Client: The target is RNA 2',3'-cyclic phosphodiesterase from Methanosarcinales: MRIFIAVDLPDQVRERIAEIAANFDRSGVKLVKPELVHVTMKFLGEVEERVLKEICTALSGVASQPFKAQIGGVGAFPKPSYIRVIWLGASGSFDLLHSEVDRILGSFGFAPDDDFVAHATIARVKRVSRETRIELGVEVSKLAETMLGEFTVDSLSVKSSTLTPEGPIYKTVCEIPLKGTERYDR

The starting minibinder is: QSEEAKNLLKKLKPFIFDGDNEEAFEELIDSLKGYNVDIDYEYVAHLSFSVIGLLRKGNEEKALKSLDLEELVQIFFFLFADDYDDDYDDYEDQ

Backbone model:
Amino acid sequence: MRIFIAVDLPDQVRERIAEIAANFDRSGVKLVKPELVHVTMKFLGEVEERVLKEICTALSGVASQPFKAQIGGVGAFPKPSYIRVIWLGASGSFDLLHSEVDRILGSFGFAPDDDFVAHATIARVKRVSRETRIELGVEVSKLAETMLGEFTVDSLSVKSSTLTPEGPIYKTVCEIPLKGTERYDR
Amino acid sequence: QSEEAKNLLKKLKPFIFDGDNEEAFEELIDSLKGYNVDIDYEYVAHLSFSVIGLLRKGNEEKALKSLDLEELVQIFFFLFADDYDDDYDDYEDQ
């Protein structure tokens, strides 16, 4: 099974993502459905089912606390003049969470990611005209500082991805609560 | 890392820093179609973000250590192929 570790976004943020993504609706641009938008912590590739259970158990040892996060800032990859991916920035303690996920999964042979940047992909740019690429760059620039909302990151999700004729289907294999979620609900 | 992987990575650097030559890669992409690679969008996008980030910081040696030739070929397809190439192409347009 194809497996990745992610942080899910709350519905209110996903609604704002849909509004922002509409600015990029062009022939040759594929918008990511808002319900599929997430922040990837680590991609694992093909993983056997027995190993998945061990991974879920190991990730339960994550010591990271819940933290406030913010989604916002529209960016482009690889560069503003040549866009293949349109993304939203993600700020908060994602670097620390990612580093702990990397450390735990290192014992399973997964290589660390030394250049992690937290983000959420909202659109893919396929074949577009040069005029359309320029228009997309202008929209990215206009939205570069737009903030979509704050939320609390209080869990990790281990997700499987299955390709179907209608696109990928994500299933949550396990969800790992971050410590401290249960302790101070005053 | 193979000498071919080193040469491909070196070809990516002008695109990152000079900004002039992305269309020159169309001929290179045609020459790479002999490789039998399966493209997973999430994985290849992740690798592409990582490699370009490392190259921008001057960490070419680390980028080479983190990739094999097949992965680097997939990055070139992701960045420069004209066709849409992954499992998300089956989604209905918005």

Consultant: Every structure and binding outcome here is predicted, and nothing has been measured.

Client: What do the binder mutations H46Y and F78L do? H46 hydrogen-bonds to target D113, while F78 rests against target F77 and V85 and bonds to R84 through its backbone.

Consultant: Predicted binding is much weaker. No reliable bound arrangement emerges, so neither mutation can be singled out.

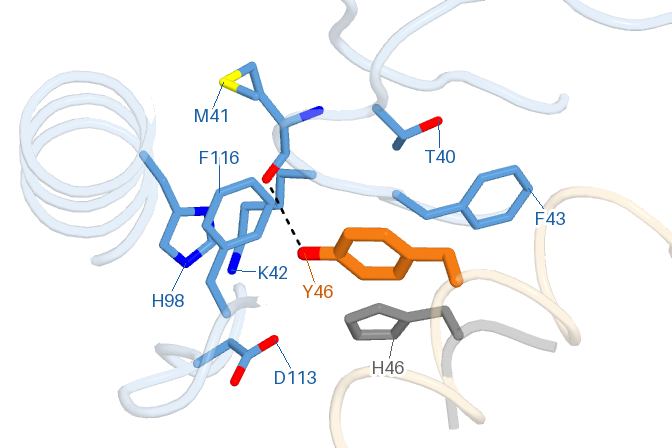
H46Y near target F43, D113 and F116, with the old side chain gray, the new one orange and target residues blue. Throughout, dashed lines are the polar contacts of just the one model drawn; the discussion ignores those that don't recur across predictions.

Client: What about Y43K, A45E, D82E and D87E? Y43 touches target F43, and A45 has no steady partner. D82's backbone bonds to target R127, and D87 meets target R2 and L163.

Consultant: The modelled interface improves, making this the best design so far. The binder shifts, K43 still touches target F43, and positions 82 and 87 lose their former contacts. E45 gains target V85, a hydrogen bond to T121 and a salt bridge to R124. Filling that vacancy with an acid plausibly helps, though it is not tested alone.

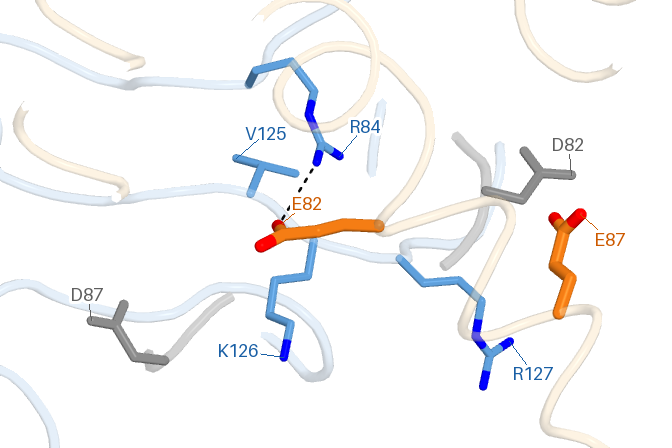
D87E and D82E near target K126 and R127, with the old binder superimposed on the new pose.

Client: From there, F49N and D86E? F49 nestles among target F77, V85, W87 and H119, while D86 grazes target K126 and R127.

Consultant: The calculation strongly disfavors the pair and finds no dependable placement. A small polar amide probably cannot replace a ring in that largely aromatic pocket.

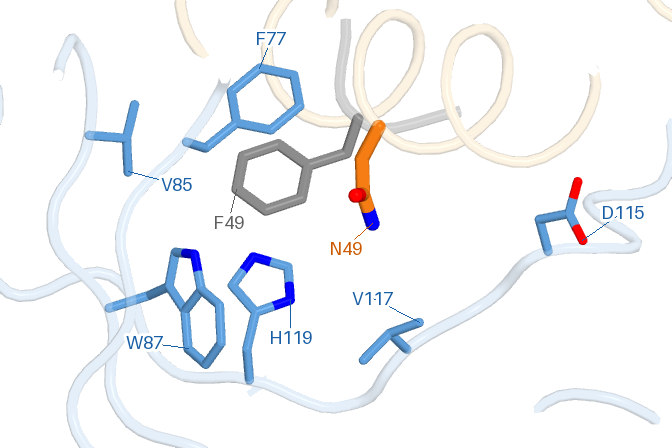
F49N among target F77, V85, W87 and H119.

Client: And E42Q with R56K? E42 touches target F43 and hydrogen-bonds to Y170; R56 bonds to the backbone of target P78.

Consultant: Predicted binding is essentially unchanged, so neither is kept. Q42 retains target F43 but loses Y170, and K56 preserves the backbone bond, suggesting either basic side chain can donate it.

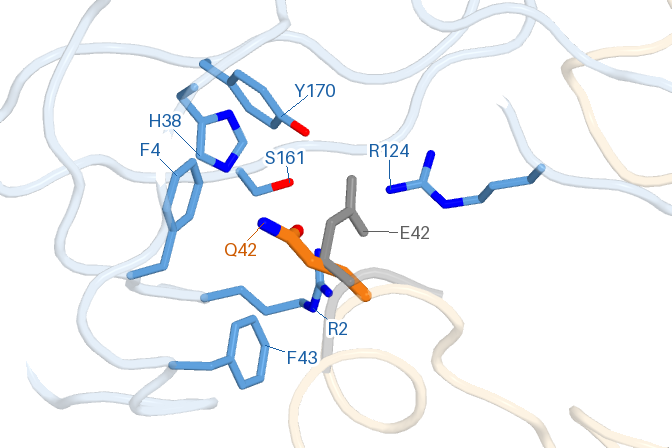
E42Q near target R2, F43 and Y170.

Client: How do S48G and E87D fare? S48 lies against target F77, and E87 has no lasting contact.

Consultant: The modelled interface deteriorates sharply. G48 hardly reaches target F77, binder F49 loses target V85, and D87 finds no partner. Glycine may both remove packing and loosen the binder's third helix.

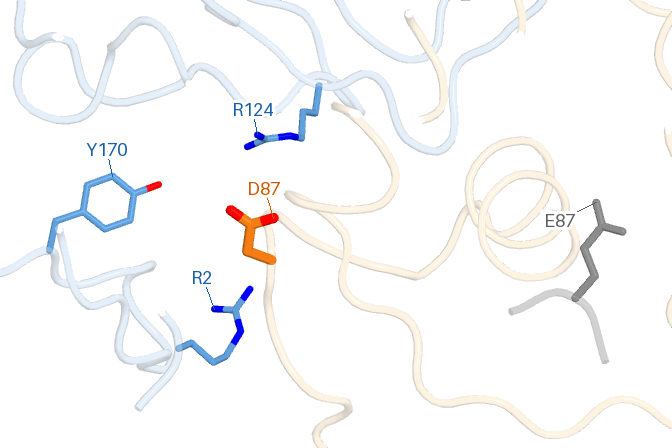
E87D near target R2, R124 and Y170, with the old binder superimposed on the new pose.

Client: What of P14E and S50N? P14 makes no regular target contact, and S50 only brushes target D115.

Consultant: Predicted binding is stronger, and this becomes the best design so far. E14 has no steady partner, and N50 just skims target D113 and D115. Elsewhere, binder E42 gains a salt bridge to target R2, and binder F78 and L79 settle against target R84. Any benefit seems indirect.

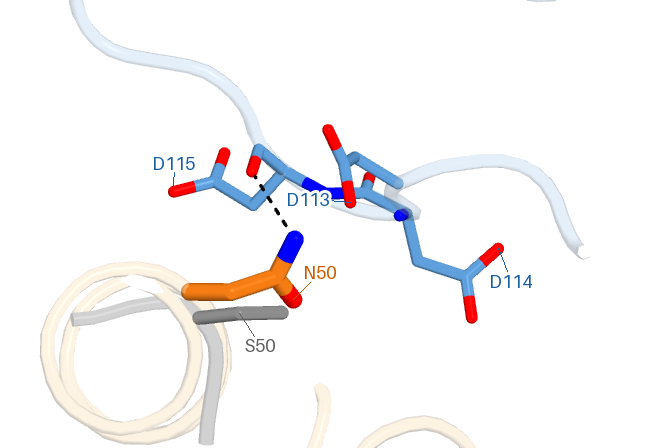
S50N beside target D113, D114 and D115.

Client: Then G53A and L79I? G53 is marginally in touch with target D115. L79 contacts target P78 and R84, with a backbone bond to Y82.

Consultant: This variant is disfavored by the calculation. A53 presses on target D115, while I79 keeps its backbone bond and touches target F77, P78 and Y82. Binder D20 loses its salt bridge to target R130. The contacts leave the cause unclear.

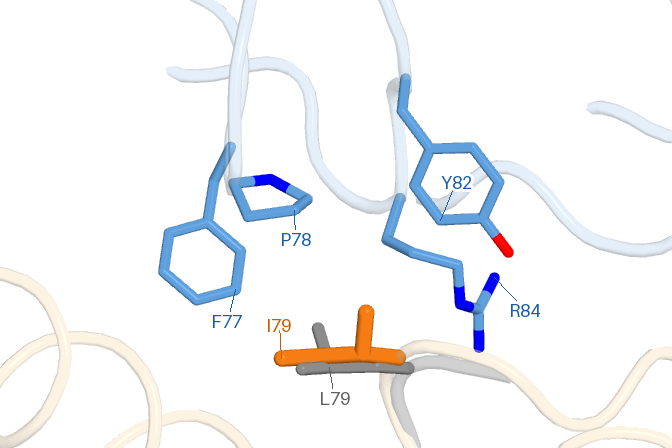
L79I near target F77, P78, Y82 and R84.

Client: Consider E45Q and F78P. E45 engages target V85, T121 and R124; F78 lies on target R84 and V85, with a backbone bond to R84.

Consultant: Predicted binding is far weaker, with no trustworthy pose. Glutamine gives up the charge facing target R124, and proline lacks both an aromatic ring and a backbone NH. Either could be responsible.

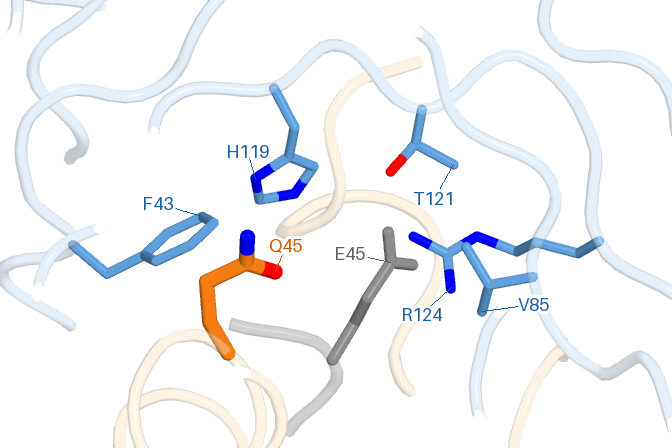
E45Q near target V85, T121 and R124.

Client: What happens with H46W and F49R? H46 touches target F43 and bonds to D113, and F49 occupies the pocket at target W87.

Consultant: The modelled interface deteriorates. W46 keeps its bond and spreads over target T40, M41, K42 and F116. R49 bonds to target H119 but loses V85. Placing a charge in that pocket may cost more than the added contacts repay.

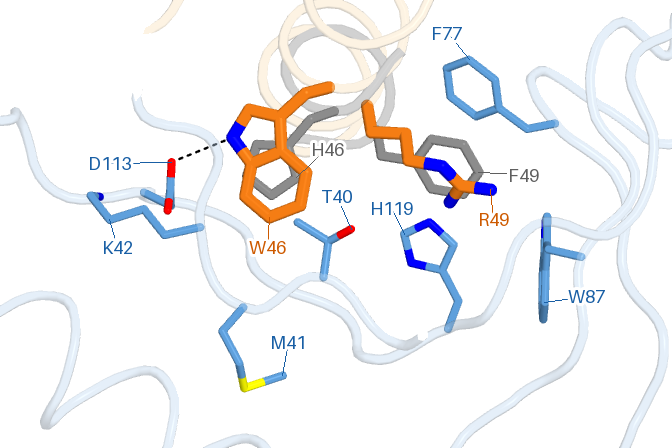
H46W and F49R near target K42, F77, W87, D113 and H119.

Client: How about E42D, K43L, I52N and D90P? E42 contacts target R2, F43 and Y170, and K43 also meets F43. I52 leans on target F77, while D90 scarcely reaches target K30.

Consultant: The calculation disfavors them heavily. D42 pairs with target R2 and R124 but loses Y170, L43 and N52 keep their partners, and P90 has none. Polar asparagine may suit target F77 poorly, though four mutations blur the cause.

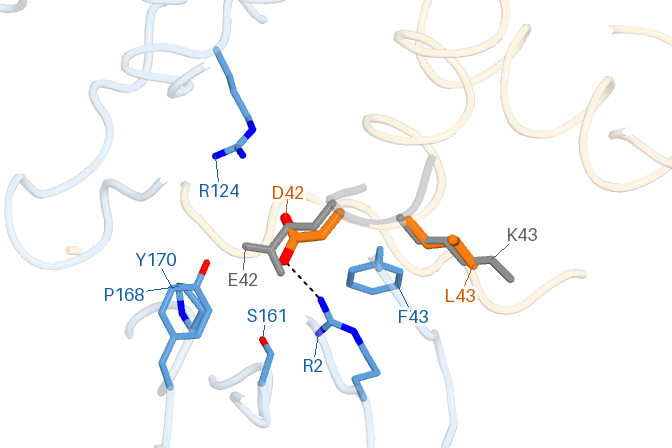
E42D and K43L near target R2, F43, R124 and Y170.

Client: And F49D with L54I? F49 fills the aromatic pocket, and L54 sits against target D114 and D115.

Consultant: Predicted binding is much weaker, and no convincing complex forms. Every variant replacing F49 has lost ground, suggesting the pocket prefers a hydrophobic ring, although each carries a second mutation.

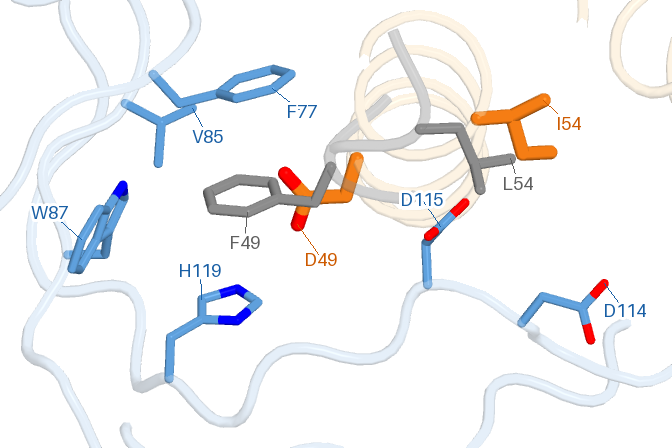
F49D and L54I near target F77, W87, D114 and D115.

Client: What about E22W and S48K? E22 rests on target Y82, and S48 on target F77.

Consultant: The modelled interface deteriorates severely, leaving the binder's position uncertain. Lysine may be too long for the space beside target F77, but the bulky tryptophan could also interfere.

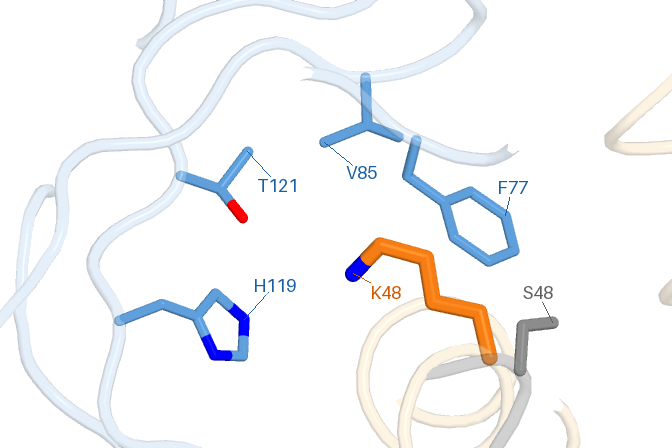
S48K near target F77, V85, H119 and T121.

Client: Take K57Y and K62N. K57 forms a salt bridge with target D115, and K62 touches target D114.

Consultant: These are strongly disfavored by the calculation. Y57 touches target D115 without the salt bridge, and N62 nearly loses target D114. Removing two positive charges beside this acidic loop is the likely cost.

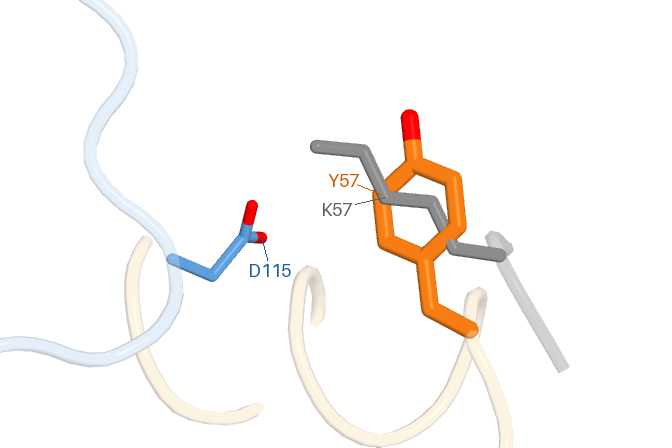
K57Y beside target D115.

Client: What of D18E, E45P, L54I and K57R? D18 has no steady partner, and E45 holds target V85, T121 and R124. L54 touches target D114 and D115, and K57 pairs with D115.

Consultant: Predicted binding is far weaker. The binder shifts, E18 grazes target K79, and I54 and R57 stay on target D115. P45 loses all of the glutamate's contacts and may distort the helix, making it the main suspect.

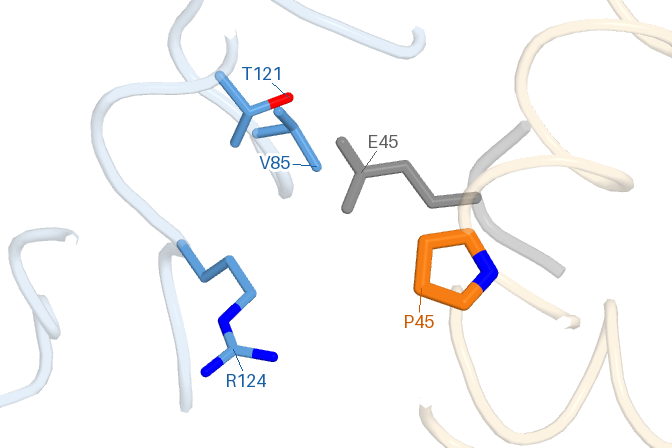
E45P near target V85, T121 and R124.

Client: And I52V with L79I? I52 contacts target F77; L79 touches target P78 and R84 and bonds to Y82 through its backbone.

Consultant: The modelled interface improves, giving a new best design so far. V52 stays on target F77, and I79 keeps its bond while lying against target Y82. Binder I16, N21 and Y41 gain target P78, K79 and R124, respectively. A smaller residue at 52 may let the surfaces settle. L79I also appeared in a disfavored variant, so its company seems to matter.

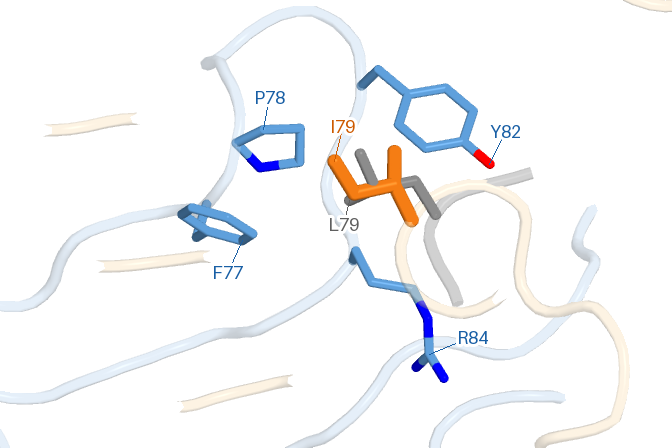
L79I beside target F77, P78, Y82 and R84.

Client: How do F25K and L54S compare with that? F25 has no consistent target contact, and L54 lies along target D114 and D115.

Consultant: Predicted binding is weaker. K25 reaches target Y82, and S54 bonds to target D115 but loses D114. The binder's new contacts with target P78 and K79 disappear, perhaps because removing two hydrophobic side chains unsettles its helices.

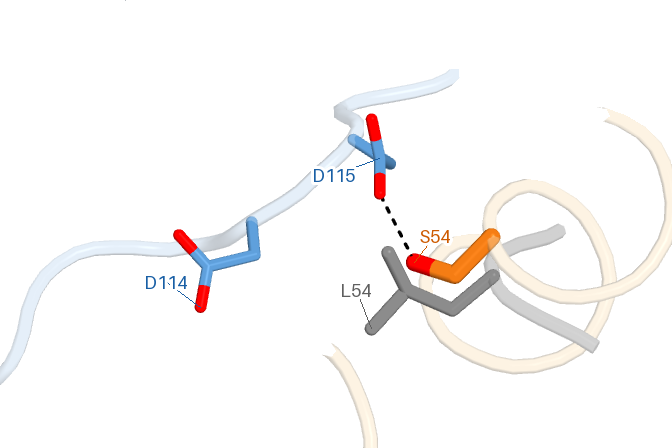
L54S beside target D114 and D115.

Client: Which design comes out best overall?

Consultant: The one carrying P14E, Y43K, A45E, S50N, I52V, L79I, D82E and D87E. Its predicted binding is far stronger than the starting design's, and its interface is modelled with confidence: QSEEAKNLLKKLKEFIFDGDNEEAFEELIDSLKGYNVDIDYEKVEHLSFNVVGLLRKGNEEKALKSLDLEELVQIFFFIFAEDYDDEYDDYEDQ

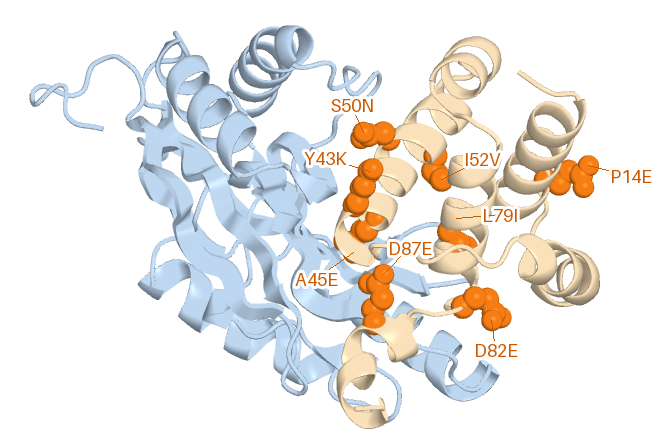
The whole final complex, with the target pale blue, the binder pale orange and side chains that differ from the start as orange spheres.

Client: So what does this target want from a binder?

Consultant: The predictions favor a hydrophobic center, with binder F49 among target F77, V85, W87 and H119, and compact S48 and V52 against target F77. Binder F78 and I79 add packing and backbone bonds at target R84 and Y82.

Around that center, they favor complementary charges. Binder E45 faces target R124, D40 and E42 face target R2, and D20 and E22 face target R130, although neutral glutamine is tolerated at 42 alongside R56K. The target's acidic D113 to D115 loop suits hydrogen bonding from binder H46 and N50, packing from L54 and positive charge from K57 and K62.

The calculation disfavors variants with polar or charged residues at binder position 49, glycine or lysine at 48, proline at 45 or 78, or both lysines at 57 and 62 removed. Since mutations always come in groups, these single-position preferences remain inferences.